User: How can a small protein grip a site where a few hydrophobic side chains lie among many acidic ones, beside a proline-rich loop? The target is a Roadblock/LAMTOR2 domain-containing protein from Nitrosopumilales, and the binder is a helical minibinder of 86 residues.

Target: MSDSNYDKVKHLVEVEDDILAVFTVALGRENHMENLSIAKNAKITENFVDNIFAKLQGNFRNMKEELERDNILGRLKWTINETERIRTLIIYEKDRAVFVLIKSTTSLSDTVDNILGYYYESEDPPKDLFRI

Starting binder: SEERRQLAIRLLKEVIAVNSERGDDVEARRARKALEFVRASPGDPEALAKNLRFAFFLIKRFLRRQADEYGDPEAAALLEALRAQQ

Predicted complex (target, then binder):
């Protein structure tokens, strides 16, 4: 995947009110955020985002390794962690993961379908399966 | 280009009108924001190219829905025409 895919998601921070922050994490051995972009109106700090990443960093690589083992399921494309206040969408590229922090206050399908549709350049309309 | 910008403006207005009439306030709001950014000064070509990319993503999704869900042959033809310009 190229940086143009990340640039598309980074642009969504400017146009989607529900996106709080976007950053990348290399899938190598380092556990730090790169390319952090915080939404202008999110009223959150880099330290707040660091604290959320600290909670997630222990497991996202392990999940990729386990799900891809023996190539039964194919490559892991993306995951979502839904808590009462924050959705975390993780999109897995070859050498990095793109993290998108989203307010949990709106329909899952409205925001996540828009992000994934734009990222993968899908012409499909939003899917009902994410409604509710 | 200025021609693509004007096309995006015309098509986003249609996206807004149809989604507003249909009660799809989320898609209408997204299209309104995309329109605002495309109308911004054309003196920033990098910003314009970025904004047009998002605008045409919304337009193509809309046309696909019009063609598939609402059976609109004009939307299907326009979608094919936009694909050919890539």
């Amino acid at each position: 995947m190229s940086d143009s895919n990340y640039d598309k998601v980074k642009h969504l921070v400017e146009v989607e009110d529900d996106i709080l922050a976007v950053f990348t994490v290399a899938l190598g051995r380092e556990n730090h955020m790169e390319n952090l972009s915080i939404a202008k109106n999110a009223k959150i700090t880099e330290n707040f985002v660091d604290n959320i990443f600290a909670k997630l960093q222990g497991n996202f690589r392990n999940m990729k390794e386990e799900l891809e083992r023996d190539n039964i399921l194919g490559r892991l494309k993306w995951t979502i962690n839904e808590t009462e206040r924050i959705r975390t969408l993780i999109i897995y590229e070859k050498d990095r993961a793109v993290f998108v922090l989203i307010k949990s206050t709106t329909s899952l399908s409205d925001t996540v379908d828009n992000i994934l549709g734009y990222y993968y350049e899908s012409e499909d309309p939003p899917k009902d399966l994410f409604r509710i | 280009s200025e021609e693509r910008r004007q096309l995006a403006i015309r098509l986003l207005k249609e996206v807004i009108a149809v989604n507003s009439e249909r009660g799809d306030d989320v898609e209408a709001r997204r299209a309104r924001k995309a329109l605002e950014f495309v109308r911004a000064s054309p003196g920033d070509p990098e910003a314009l190219a970025k904004n047009l990319r998002f605008a045409f993503f919304l337009i193509k999704r809309f046309l696909r829905r019009q063609a598939d869900e609402y059976g609109d042959p004009e939307a299907a033809a326009l979608l094919e025409a936009l694909r050919a310009q890539q």

Advisor: In principle, it has to cover the nonpolar surface while giving partners to the polar groups it takes away from water. All structures and binding effects discussed here are computed, not measured.

User: Take the starting binder as the current lead. Its Arg53 rests against the target's Lys8 and Tyr118, and its Arg83 forms a salt bridge with target Glu123. What do R53V and R83K do?

Advisor: The design is predicted to bind worse, with no reliable placement on the target. Valine may be too short to replace arginine's packing, though lysine's different reach could also matter.

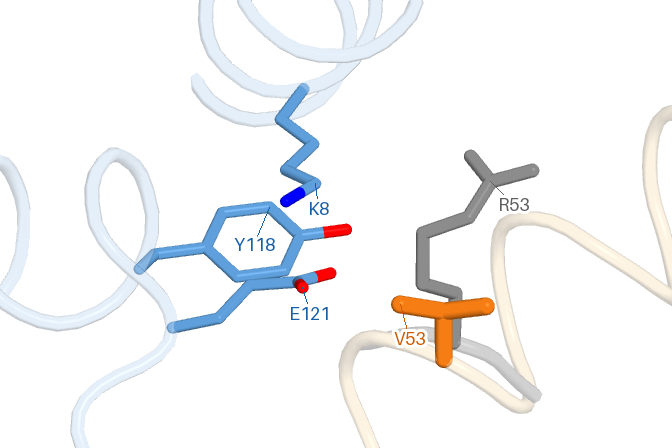
R53V is shown with the old side chain in gray, the new one in orange, and target Lys8, Tyr118 and Glu121 in blue. Dashes in these pictures mark polar contacts in a single prediction; only those that persist from model to model count as bonds in the text.

User: Binder Lys33 pairs with target Asp17, and binder Lys60 lies against target Glu123. What about K33H with K60L?

Advisor: This one is also predicted to bind worse, and its contacts are uncertain. Histidine is mostly neutral and leucine is uncharged, so the pair probably weakens attraction to the acidic surface.

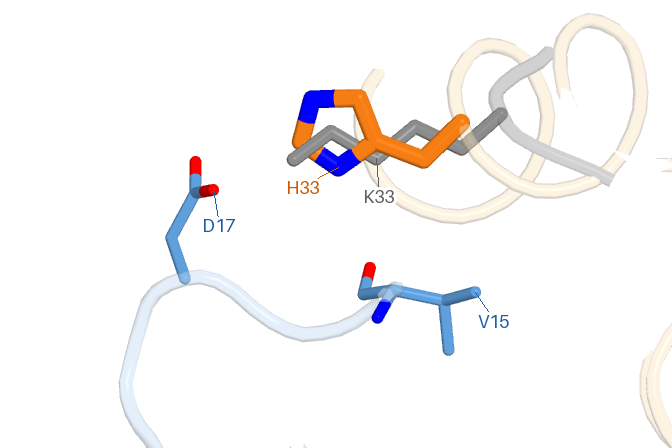
K33H is shown beside target Val15 and Asp17.

User: Binder Arg30 bridges to the target's Glu16, hydrogen-bonds to its Asp110 backbone and touches its Asn114. Binder Lys50 meets target His11. How do R30S and K50V fare?

Advisor: Worse binding is predicted, and no clear arrangement emerges. Serine is unlikely to span arginine's partners, but its effect cannot be separated from the valine's.

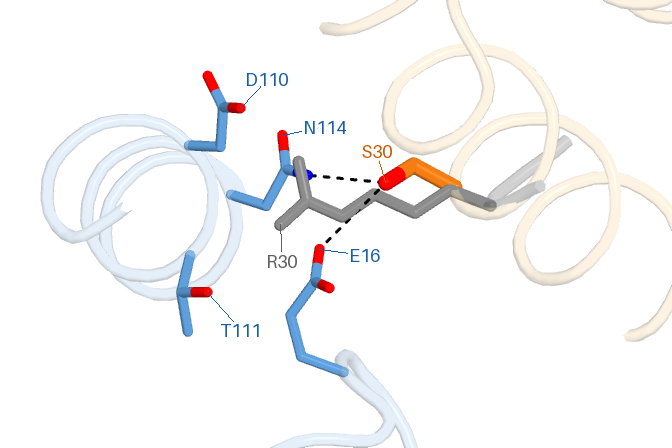
R30S appears with target Glu16, Asp110, Thr111 and Asn114.

User: And K33G with K50R, changing the binder lysines that meet target Asp17 and His11?

Advisor: The pair is predicted to bind worse, without a dependable model of the complex. Arginine preserves the charge at 50, so I suspect the glycine, which cannot form a salt bridge and tends to loosen helices.

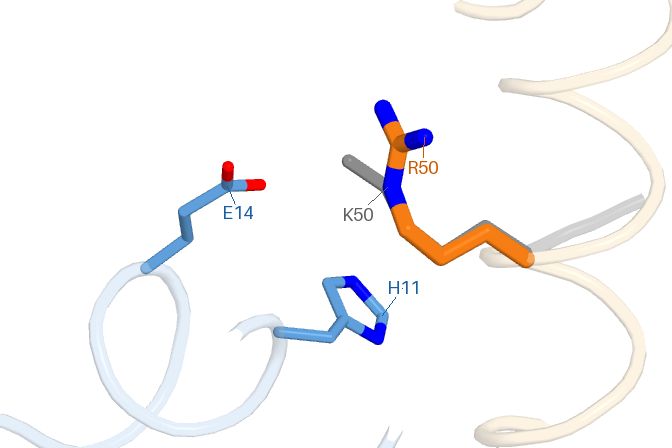
K50R is overlaid on the earlier design's pose, near target His11 and Glu14.

User: Binder Phe54, on helix 3, nestles among the target's His11, Leu12, Val15 and Tyr118. Binder Glu80 has no lasting target contact. What happens with F54R and E80A?

Advisor: The prediction is that it binds worse, so the starting binder remains the current lead. The new contacts are unresolved, but burying a charge in this largely nonpolar patch would probably be costly.

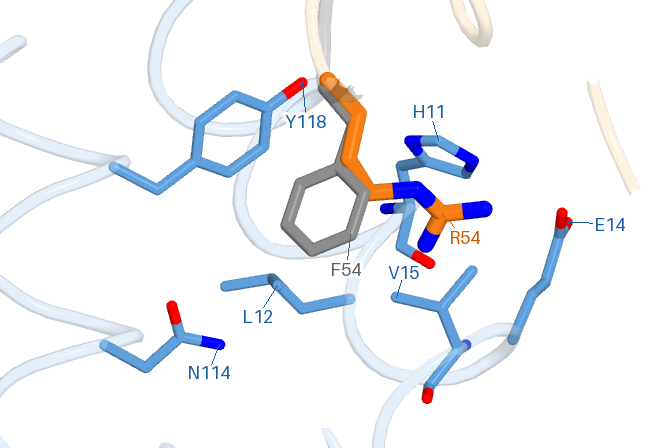
F54R is overlaid on the earlier pose, among target His11, Leu12, Val15 and Tyr118.

User: What about F54Y in that same patch, together with F56Y, where the binder's phenylalanine has no regular target partner?

Advisor: This design is predicted to bind far better and becomes the current lead. Binder Tyr54 keeps the ring's packing, adds a hydrogen bond to target Asn114, and bonds through its own backbone to target Tyr118. Binder Tyr56 still makes no steady contact. Tyrosine plausibly suits position 54 because the patch is nonpolar with a polar rim, although neither mutation is tested alone.

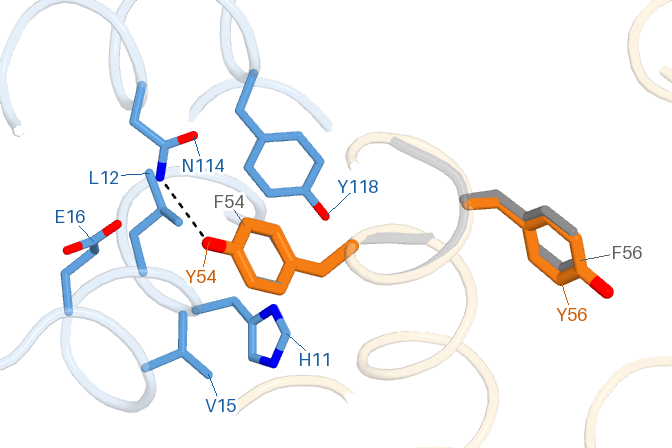
F54Y and F56Y are shown with target His11, Leu12, Val15, Asn114 and Tyr118.

User: In this lead, Lys33 touches target Val15 and pairs with target Asp17, while the binder's loop residue Pro42 has no stable contact. What do K33R and P42A give?

Advisor: Predicted binding is about the same, and neither is adopted here. Binder Arg33 retains the salt bridge and hydrogen-bonds to the backbone of target Glu14. An added bond need not bring a net gain.

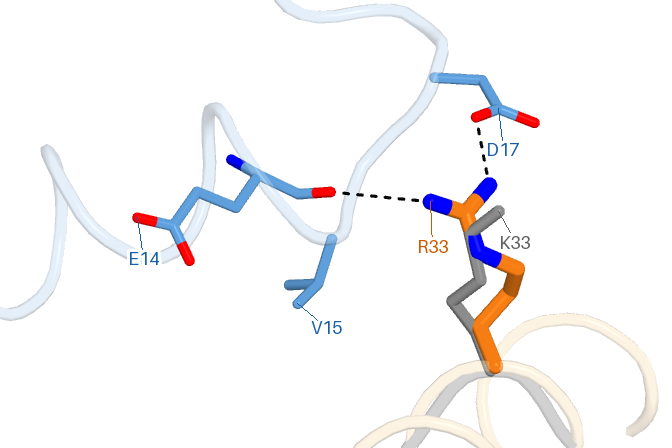
K33R is shown near target Glu14, Val15 and Asp17.

User: Suppose K33D replaces that lysine, and F37L replaces the helix 2 ring lying against target Glu14 and Val15.

Advisor: Then the design is predicted to bind far worse, and its position on the target is unclear. Aspartate would probably repel target Asp17, while leucine may cover less surface than the ring.

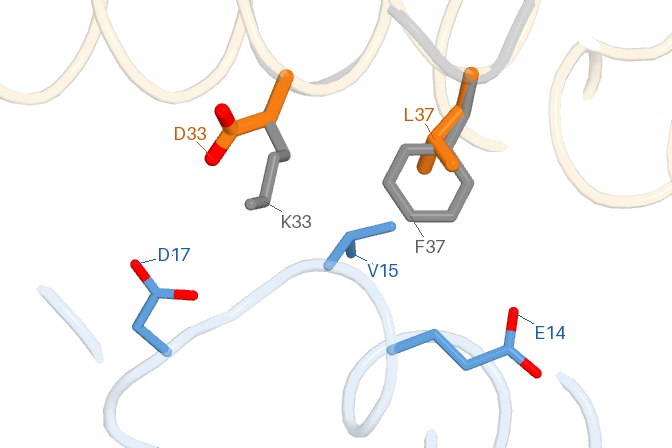
K33D and F37L are overlaid on the earlier pose, beside target Glu14, Val15 and Asp17.

User: How about K33Q with Y54V, changing the partner of target Asp17 and the tyrosine that bonds to target Asn114?

Advisor: Far worse binding is predicted again, with no trustworthy geometry. Glutamine lacks the charge for a salt bridge, and valine has neither ring nor hydroxyl. Either loss could be responsible.

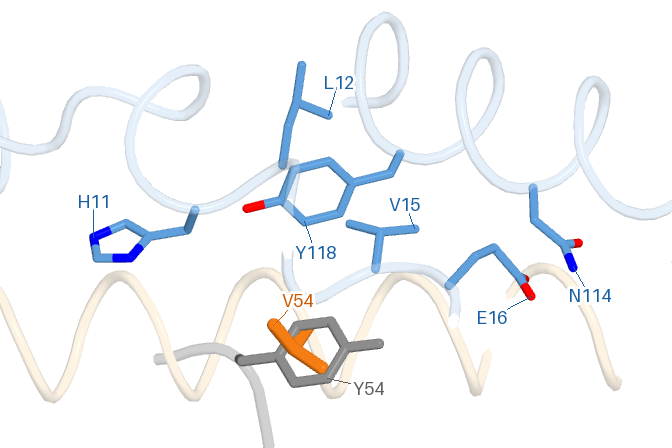
Y54V appears among target His11, Leu12, Val15, Asn114 and Tyr118.

User: Binder Arg61 hydrogen-bonds to the target's Asn114 and touches its Glu123 and Pro126. Binder Arg64 touches target Glu123 and pairs with target Asp124. What follows from R61S and R64Y?

Advisor: The design is predicted to bind worse. Neither new residue keeps hold of the target, and the binder shifts, bringing its Leu7 against target Leu129 and its Tyr56 against target Pro125 and Leu129. That packing apparently fails to replace the arginines' polar interactions.

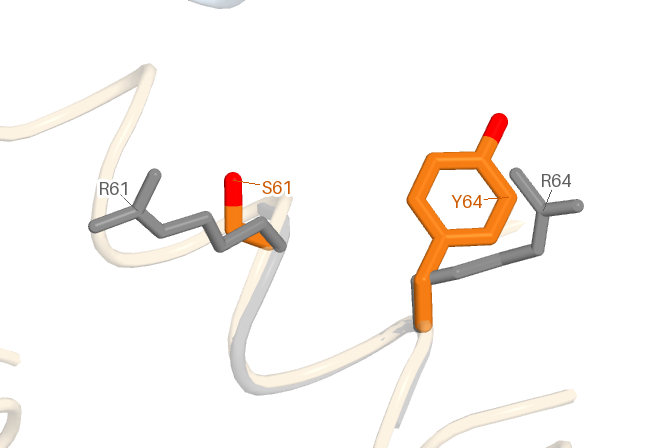
R61S and R64Y are shown with the old binder overlaid on the new pose, and no target residue near enough to draw.

User: What about P42A, at the binder's noncontacting loop proline, with K60Y, at the lysine resting on target Glu123?

Advisor: This design is predicted to bind better and becomes the current lead. Binder Tyr60 still lies against target Glu123 and now hydrogen-bonds to the backbone of target Asp124. The binder shifts: its Glu3 meets target Phe130, its Arg4 bonds to the backbone of target Pro126, and its Tyr56 reaches target Pro125, while its Arg64 loses its packing against target Glu123. A broader hold on the target's loop probably explains the gain, though a contribution from P42A cannot be excluded.

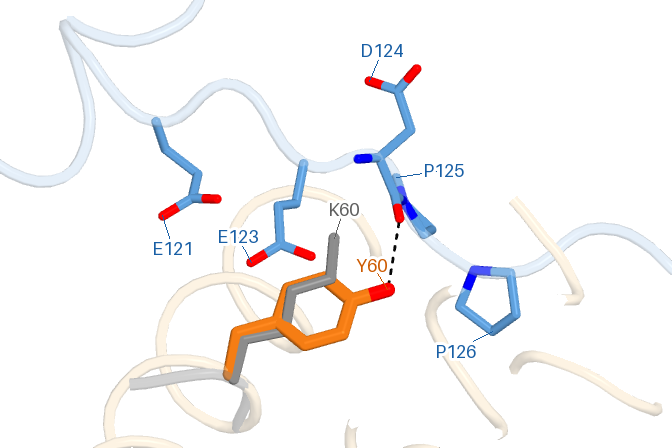
K60Y is shown with the old binder overlaid on the new pose, near target Glu123, Asp124, Pro125 and Pro126.

User: Binder Glu21, on helix 1, has no consistent target contact, and binder Lys33 still pairs with target Asp17. What do E21R and K33R do?

Advisor: Together they give a design predicted to bind far worse. The salt bridge survives and binder Arg21 finds no partner, but the binder moves. Its Glu3 and Arg4 lose their loop contacts. Its Arg53 loses a hydrogen bond to target Tyr118 and pairs with target Glu121, close to the like charge of target Lys8. The rearrangement may explain the loss, but its cause is unclear.

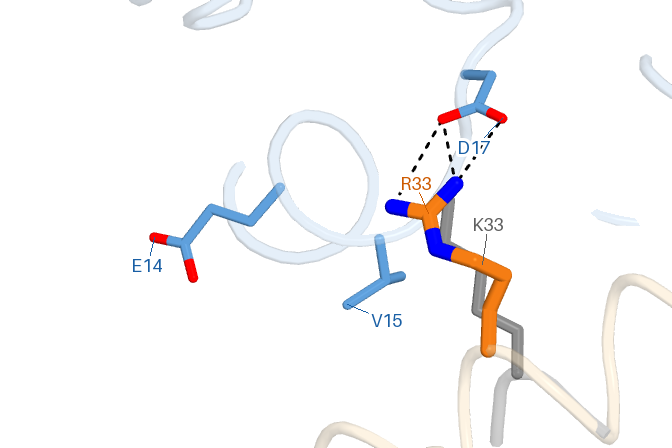
K33R appears alongside target Glu14, Val15 and Asp17.

User: And K33R, at that same salt bridge, with P73E, at a helix 4 proline lacking a steady target contact?

Advisor: It too is predicted to bind far worse. Binder Arg33 keeps the bridge and binder Glu73 stays unengaged, yet the binder's Glu3, Arg4 and Tyr56 lose loop contacts as it shifts. Contacts at the mutated positions do not explain this. K33R is common to both setbacks, but it appears harmless in the earlier design, so any cost seems to depend on context.

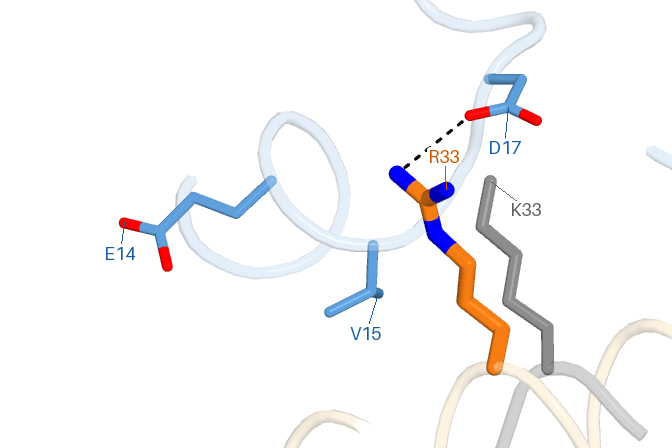
K33R is drawn with target Glu14, Val15 and Asp17.

User: In the current lead, Arg30 engages the target's Glu16, Asp110 and Asn114, and binder Arg64 bridges to the target's Glu121 and Glu123. How do R30W and R64E fare?

Advisor: Predicted binding is far worse. Binder Trp30 lies against target Glu16 and Asn114 and hydrogen-bonds to target Asp18, while binder Glu64 has no lasting partner. In the shifted complex, binder Arg29 pairs with target Asp18, but binder Glu27 approaches the like-charged target Asp110, and the binder's Glu3, Arg4 and Lys33 lose contacts. Giving up positive charge against so acidic a surface is the likely problem.

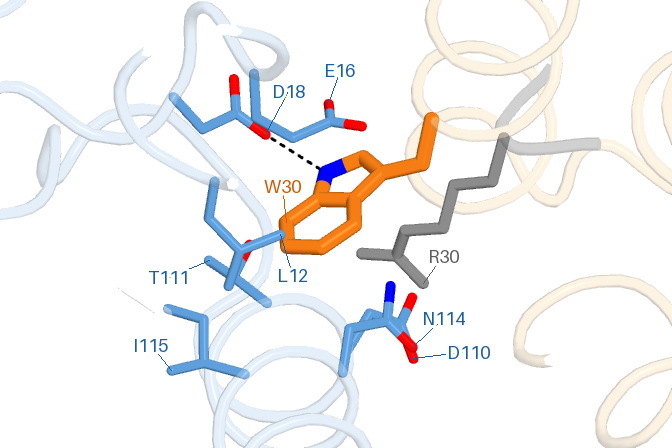
R30W is shown with target Glu16, Asp18, Asp110 and Asn114.

User: Binder Arg4 bonds to the backbone of target Pro126, and binder Arg61 to target Asn114. What about R4F and R61A?

Advisor: This design is predicted to bind worse. Binder Phe4 settles against target Pro126 and Lys127, binder Ala61 has no stable contact, and the binder's Glu3, Leu82 and Gln86 lose packing on the loop. Neither new side chain can donate a hydrogen bond, which may account for the decline.

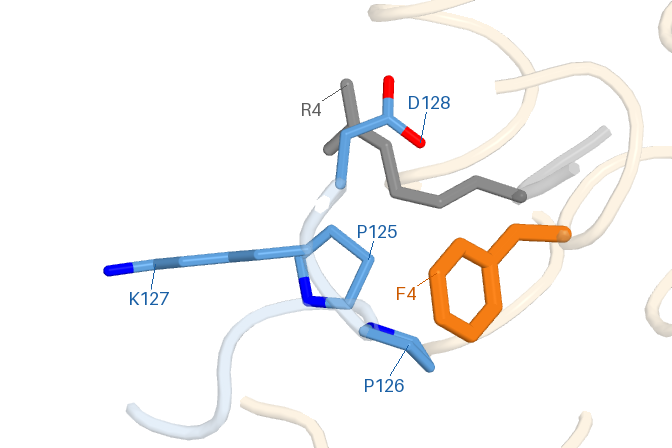
R4F appears beside target Pro125, Pro126, Lys127 and Asp128.

User: Binder Tyr56 rests on target Pro125 and Pro126, and binder Phe57 on target Gly117, Tyr118 and Glu121. What happens with Y56W and F57S?

Advisor: Binding is predicted to be essentially unchanged, so the current lead stays. Binder Trp56 covers the same prolines, and binder Ser57 still touches target Tyr118 and Glu121. Elsewhere, the binder's Arg4 and Lys33 gain hydrogen bonds to the target backbone, while its Glu3 loses target Phe130 and its Arg64 loses the bridge to target Glu123. Gains and losses may cancel.

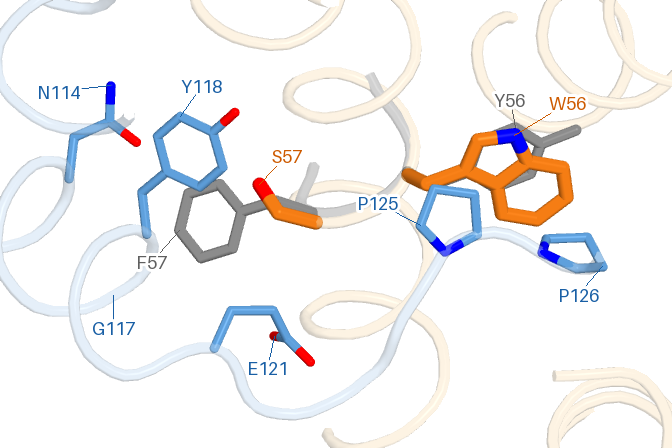
F57S and Y56W are shown with target Gly117, Tyr118, Glu121, Pro125 and Pro126.

User: Which design comes out best overall?

Advisor: The one carrying P42A, F54Y, F56Y and K60Y. It is predicted to bind far better than the starting binder, and its interface is modelled with confidence.

Final binder: SEERRQLAIRLLKEVIAVNSERGDDVEARRARKALEFVRASAGDPEALAKNLRYAYFLIYRFLRRQADEYGDPEAAALLEALRAQQ

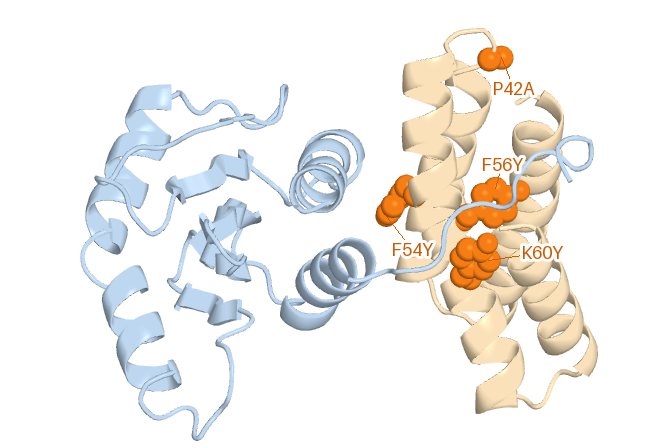
The whole final complex is shown with the target in pale blue, the binder in pale orange, and side chains that differ from the start as orange spheres.

User: So what does this target want from a binder?

Advisor: The predictions favor aromatic residues on helix 3 that combine packing with hydrogen bonding. Binder Tyr54 covers the target's His11, Leu12, Val15 and Tyr118 while reaching its Asn114, and binder Tyr60 holds the loop at target Glu123 and Asp124. Tyrosine or tryptophan at binder position 56 can cover the loop's prolines, and the ring at 57 seems dispensable, at least alongside that tryptophan.

Around these rings, they favor long, positive binder side chains: Arg30 for target Glu16, Lys33 for target Asp17, Arg61 for target Asn114, and Arg64 for target Glu121 and Glu123. They disfavor a charged or small residue at 54, acidic residues facing the target's acids, and changes that pull helix 1 off the target's loop. Even arginine for lysine at 33 deserves caution. Because the mutations come in pairs, each of these preferences remains an inference.